The target is a DNA-binding protein from Pseudomonadota.

Target sequence: MKKYTELDRIIMEKIGVTPIPFHLLFSHDDIPAECKKIAMKEGKSEPFRILDRRLQALRKAGNIRSTSKGWVRT

Starting nanobody binder, numbered sequentially along the chain: QVQLQESGGGLVQAGGSLRLSCTTSGFTSDNYALSWFRQAPGEEREFVGRIFAAGGNTRYADSVKGRFTISRDNAKNTFYLQMNSLKTEDTAVYYCAAYQFGLDLDYWGQGTQVTVSS

Modelled complex:
Amino acid sequence: MKKYTELDRIIMEKIGVTPIPFHLLFSHDDIPAECKKIAMKEGKSEPFRILDRRLQALRKAGNIRSTSKGWVRT
Amino acid sequence: QVQLQESGGGLVQAGGSLRLSCTTSGFTSDNYALSWFRQAPGEEREFVGRIFAAGGNTRYADSVKGRFTISRDNAKNTFYLQMNSLKTEDTAVYYCAAYQFGLDLDYWGQGTQVTVSS
């Protein structure tokens, strides 16, 4: 199982048709907790960078898109 | 151009307080994190804390929790690092840095020296 599978699943559960900005995604307990686990494994100091990286990957894969008001499902 | 300028460093006695400022310009939105780092001579740069420009969520290194506080004055495009109960091990050059979400770009100020004497 890929190490980002659970985080990506949680992200996709929270992004819908209503835009949600980065800081509100990071305000849910489950996203910061999963980002912290991954950051510790990778030796990164800031869990929020993990979230940003996964959002970019999900966007490049065509699952979500960025708007001025936040992230939405494609 | 995003620009960051630190100020407020200086000499302070142990147990004292100091407030650093980071004045920002060139951001087109609040979609970024503002962090403070410090570096003592001969050491690697150390994370101190950060604040999200939108929403104000903060995180601090364990070594400064309860003593340092990050805040923002939106009217002045300025972030603050309030440092209380200072110790000699807090002596370092302090940097503010910004990370724009989605752009994978870090911007850094030039740094301001904080010296804590016993």

Every structure and every change in binding described here is a computer prediction, and none is measured.

What happens on mutating Phe52 to Met in the binder's CDR2, where the ring rests against the target's His23, Phe26 and Phe48?

Prediction: The mutant comes out far behind the starting design, which remains the parent sequence. No reliable binding pose emerges. Methionine is hydrophobic too, but its flexible chain probably cannot replace a flat ring among aromatic neighbours.

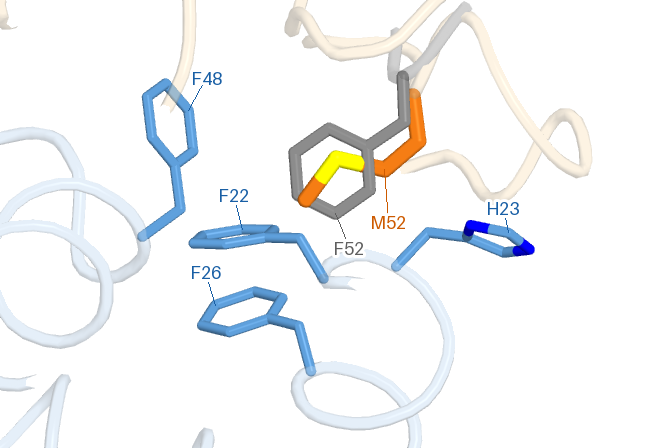
Phe52 to Met near target Phe22, His23, Phe26 and Phe48, with the old side chain gray, the new one orange and target residues blue. Only one of the repeated predictions is pictured each time, with dashes for its possible hydrogen bonds; only those that persist from model to model count as bonds in the text.

Ala54, also in CDR2, lies against the target's His23. How does Ala54 to Pro fare?

Prediction: Predicted binding is greatly reduced, and the binder cannot be placed with confidence. Proline restricts the backbone and removes its amide hydrogen, which may distort the loop that also carries Phe52.

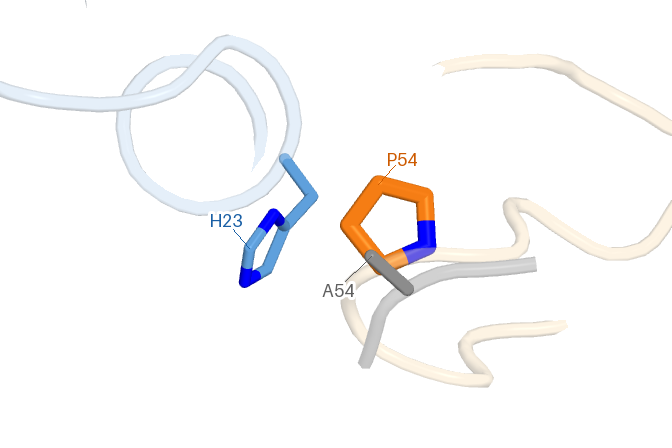
Ala54 to Pro, overlaid on the earlier design's pose, beside target His23.

In CDR3, Tyr99 contacts the target's Phe48, Arg49 and Asp52 and hydrogen bonds to that aspartate. What does Tyr99 to Gln do?

Prediction: This mutation is expected to reduce affinity sharply, and the modelled complex is uncertain. Glutamine can form hydrogen bonds, so the likely loss is the ring's broad packing surface and its reach along the target helix.

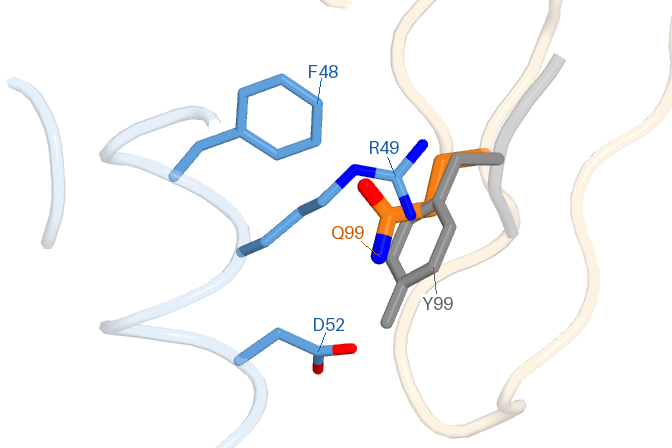
Tyr99 to Gln, with target Phe48, Arg49 and Asp52.

Gly102 in CDR3 hydrogen bonds through its backbone to the target's Asp52. What follows from Gly102 to Leu?

Prediction: The mutant is inferior by the score. Leucine keeps the backbone bond and reaches the target's Trp71, while binder Phe101 gains contact with Asp52. Elsewhere, binder Arg50 and Arg59 lose their salt bridges to the target's Glu46, and Arg50 no longer packs against it. Fitting the leucine may shift the binder at a cost that exceeds the local gain.

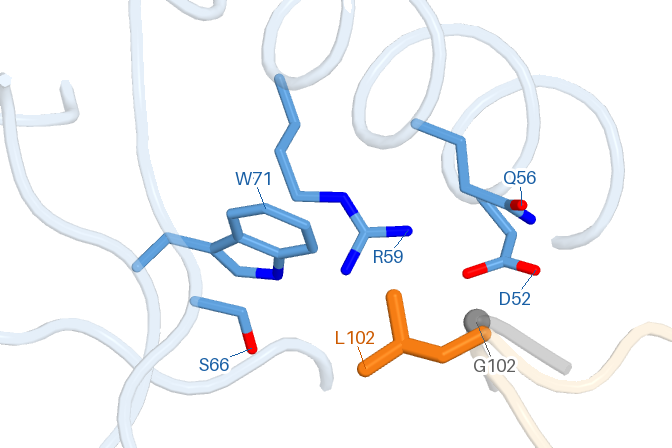
Gly102 to Leu among target Asp52, Gln56, Arg59, Ser66 and Trp71.

What about Tyr99 to Pro, replacing the CDR3 ring that lies along the target's Phe48, Arg49 and Asp52?

Prediction: This mutant is predicted to bind far more weakly, with no dependable pose. Proline offers neither an aromatic face nor a hydroxyl, and it may bend the loop. Together with the glutamine result, this suggests that the tyrosine side chain itself matters.

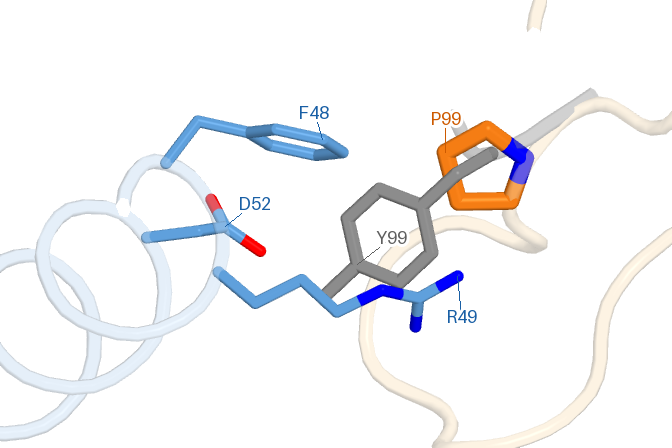
Tyr99 to Pro, superimposed on the earlier design's pose, with target Phe48, Arg49 and Asp52.

Arg50 in CDR2 touches the target's Glu46 and Phe48 and forms a salt bridge with Glu46. How does the charge reversal Arg50 to Glu turn out?

Prediction: Predicted binding is improved, and Glu50 joins the parent sequence. It still meets Phe48 but loses Glu46, and binder Arg59 also gives up its salt bridge to Glu46. A shorter side chain might fit more easily here, but the contacts do not explain the gain.

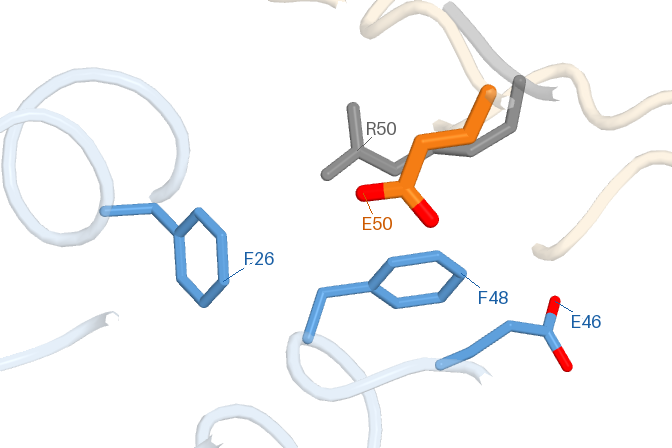
Arg50 to Glu, shown with target Phe26, Glu46 and Phe48.

With Glu50 in place, what does Gly102 to His do at the CDR3 position whose backbone bonds to the target's Asp52?

Prediction: The mutant comes out behind, so glycine stays. Histidine preserves the Asp52 bond and adds backbone and side-chain hydrogen bonds to the target's Gln56. These additions do not account for the decline, though in this setting they may fail to repay the cost of taking polar groups out of water.

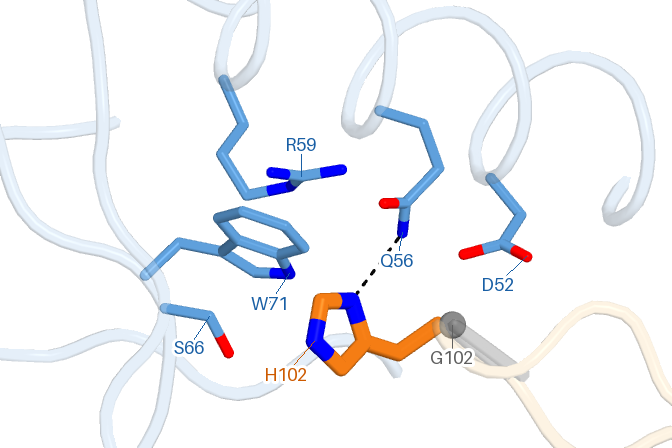
Gly102 to His, with target Asp52, Gln56, Arg59, Ser66 and Trp71.

In the parent sequence, Asn57 of CDR2 hydrogen bonds to the target's Ser27. What is the effect of Asn57 to Thr?

Prediction: The mutation is expected to reduce affinity. Threonine makes no lasting contact with the target. Although it is polar, its shorter, branched side chain probably cannot reach the serine as the amide does.

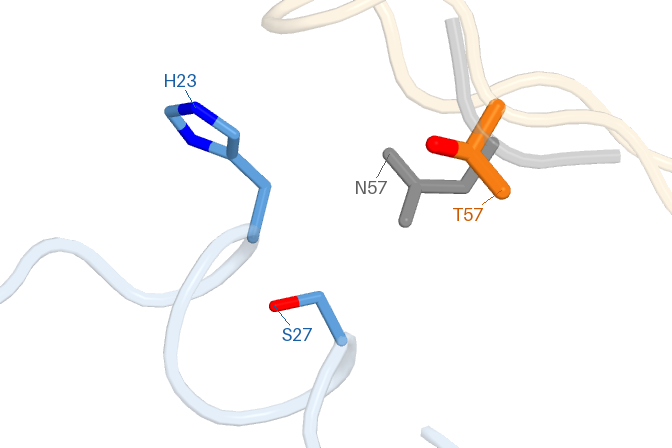
Asn57 to Thr near target His23 and Ser27.

Asn31 in CDR1 only grazes the target's Phe22. How does Asn31 to Trp compare?

Prediction: It is far inferior by the score, even though tryptophan makes contact with the target's Pro21 and Lys69. Those contacts alone give no reason for the drop. One possibility is that a bulky ring at the rim disturbs how the rest of the binder sits.

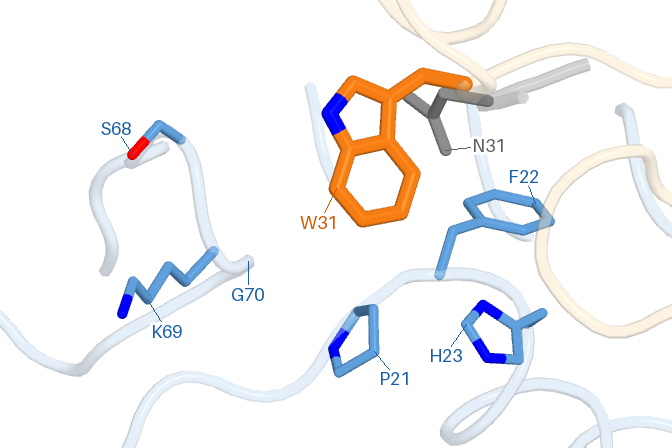
Asn31 to Trp, with target Pro21, Phe22, His23, Ser68, Lys69 and Gly70.

The methyl group of Ala33 in CDR1 sits against the target's Phe48. What comes of Ala33 to Leu?

Prediction: The mutant falls far behind in the prediction, and its placement on the target is unresolved. The space beside Phe48 probably has room for a methyl group, while leucine would crowd the ring.

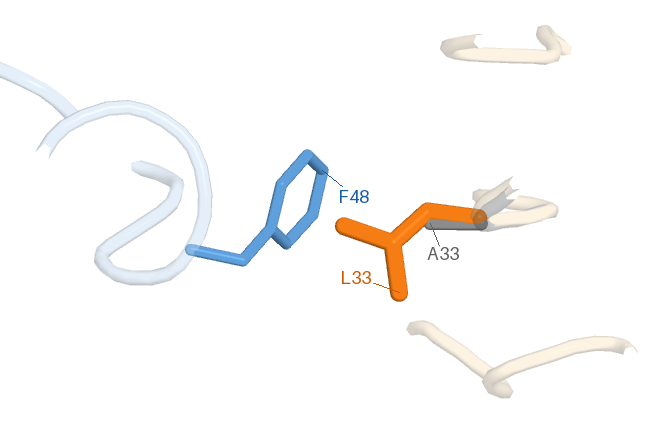
Ala33 to Leu, laid over the earlier design's pose, beside target Phe48.

Phe101 in CDR3 nestles against the target's Phe22 and Phe48. Does Phe101 to Trp change the predicted binding?

Prediction: The mutant is predicted to bind more weakly. Tryptophan retains Phe22 but trades Phe48 for the target's Asp52. The larger ring seems to fit differently, exchanging an aromatic partner for a charged one less suited to it.

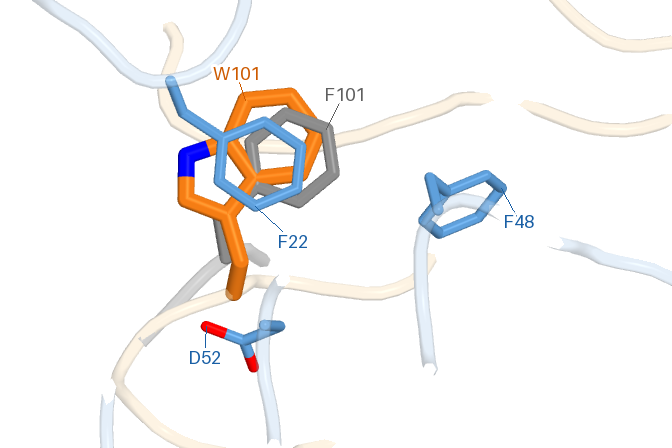
Phe101 to Trp among target Phe22, Phe48 and Asp52.

Ser35 in CDR1 makes only glancing contact with the target's Glu46 and Phe48. What happens with Ser35 to Arg?

Prediction: Predicted binding is much reduced, and no trustworthy pose is found. Arginine could in principle pair with Glu46, but it is probably too long for a position tucked so close to Phe48.

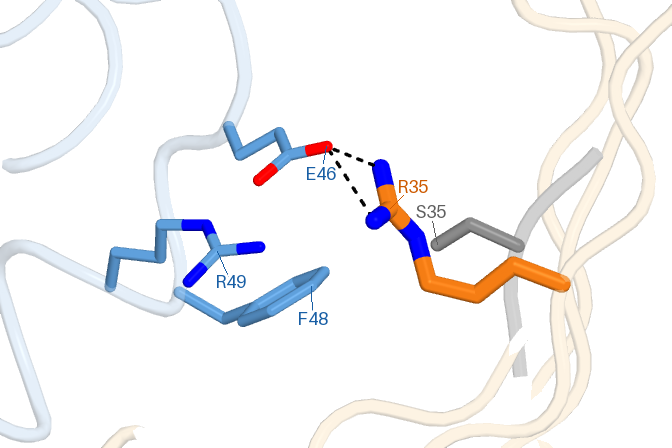
Ser35 to Arg, with target Glu46, Phe48 and Arg49.

The binder's Arg59, in CDR2, hydrogen bonds to the backbone of target Ser45 and leans on target Pro47. How does Arg59 to Lys fare?

Prediction: This mutation is expected to reduce affinity greatly. Lysine keeps the positive charge but holds no consistent target contact. The position appears to depend on arginine's reach and its flat, hydrogen-bonding guanidinium group.

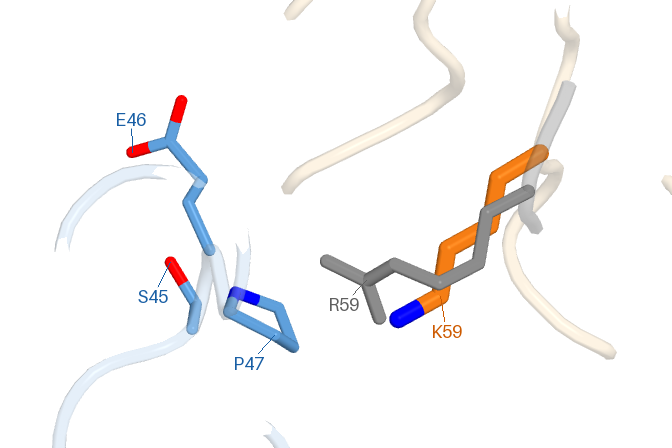
Arg59 to Lys beside target Ser45, Glu46 and Pro47.

Asp104 in CDR3 has no stable contact with the target. What does Asp104 to Gln do?

Prediction: The mutant is superior by the score and becomes the parent sequence, now carrying Glu50 and Gln104. Glutamine lightly brushes the target's Asp52, Arg53 and Gln56. Since these contacts are faint, the benefit may come partly from removing a negative charge near Asp52.

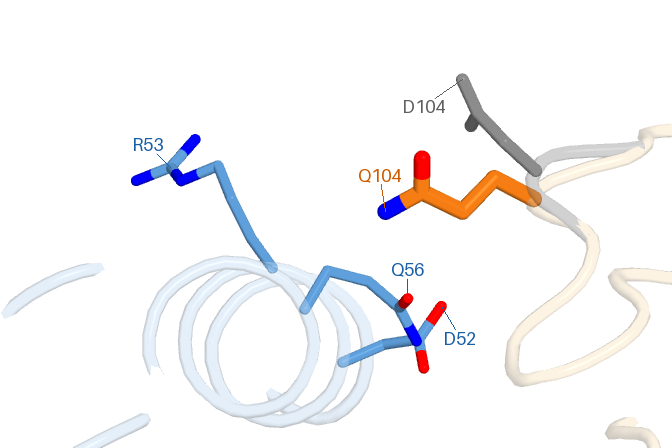
Asp104 to Gln, with target Asp52, Arg53 and Gln56.

Gln100 in CDR3 just skims the target's Asp52. What is the result of Gln100 to Ser?

Prediction: Predicted binding is essentially unchanged, and the parent sequence keeps Gln100. Serine makes similarly faint contact with Asp52, suggesting that neither side chain contributes much to the interface.

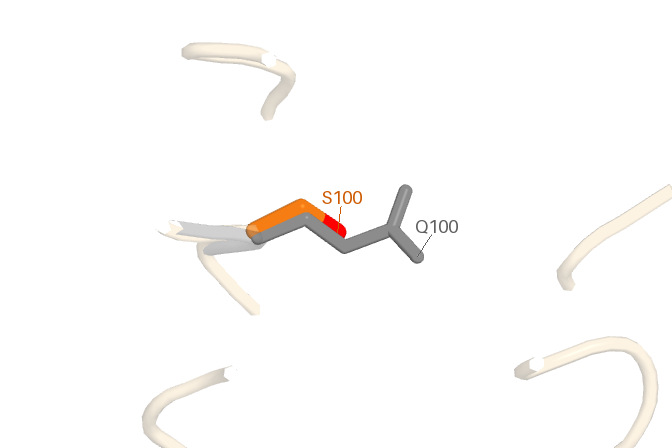
Gln100 to Ser, with no target residue near enough to be drawn.

In the parent sequence carrying Gln104, the backbone of Gly102 still bonds to the target's Asp52. What does Gly102 to His do in this version of CDR3?

Prediction: The mutant is predicted to bind more tightly, and His102 is kept. It makes the same hydrogen bonds to the target's Asp52 and Gln56 as before, but now also rests against the target's strand residues Ser66 and Trp71. Binder Gln104 settles against Gln56 as well. The two histidine mutants differ only at position 104, so glutamine there plausibly lets the loop seat the ring against the strands.

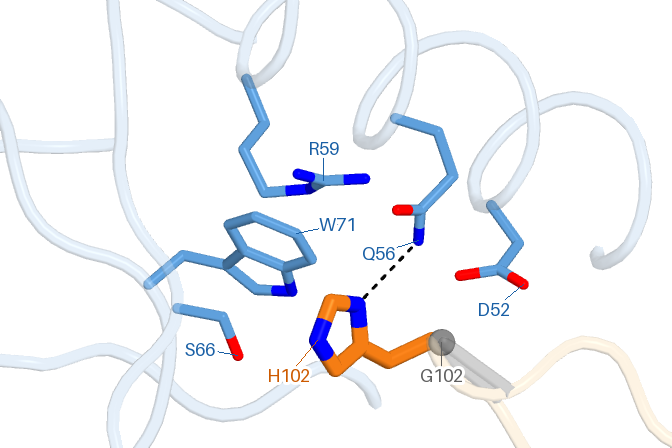
Gly102 to His, shown among target Asp52, Gln56, Arg59, Ser66 and Trp71.

The best design combines Arg50 to Glu, Asp104 to Gln and Gly102 to His. It comes out far ahead of the starting design in the prediction, and its interface is modelled with confidence.

Final binder sequence: QVQLQESGGGLVQAGGSLRLSCTTSGFTSDNYALSWFRQAPGEEREFVGEIFAAGGNTRYADSVKGRFTISRDNAKNTFYLQMNSLKTEDTAVYYCAAYQFHLQLDYWGQGTQVTVSS

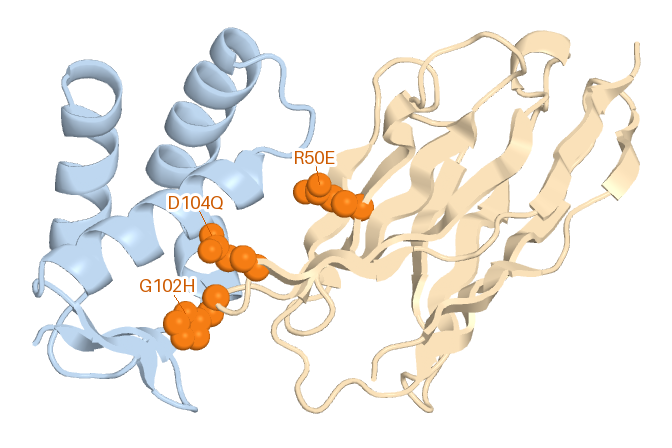
The whole final complex, with the target pale blue, the binder pale orange and the side chains that differ from the start as orange spheres.

Against this target, the predictions favor a close fit around its Phe48 and the nearby Phe22, His23 and Phe26. The binder supplies aromatic rings at Phe52, Tyr99 and Phe101, with small side chains at Ala33 and Ala54. Every replacement tried at these positions is expected to reduce affinity. At binder position 50, which also meets Phe48, glutamate is preferred to arginine despite the lost salt bridges.

Around that core, the predictions favor arginine at binder position 59, reaching the target's Ser45 backbone and Pro47, and asparagine over threonine at 57. The final model also places framework Phe37 and Phe47 against the target's Glu46 and pairs binder Asp106 with target Arg49, although no mutant tests these. Toward the target's Gln56, Ser66 and Trp71, the favored combination is a neutral glutamine at 104 with histidine at 102, whose benefit appears only once Gln104 is present.

The predictions argue against proline at binder positions 54 and 99, bulky replacements at 31, 33 and 35, a larger ring at 101, and lysine as a stand-in for Arg59. They also caution against judging a mutation by its added contacts alone, since the same side chain can help or hinder depending on its neighbours.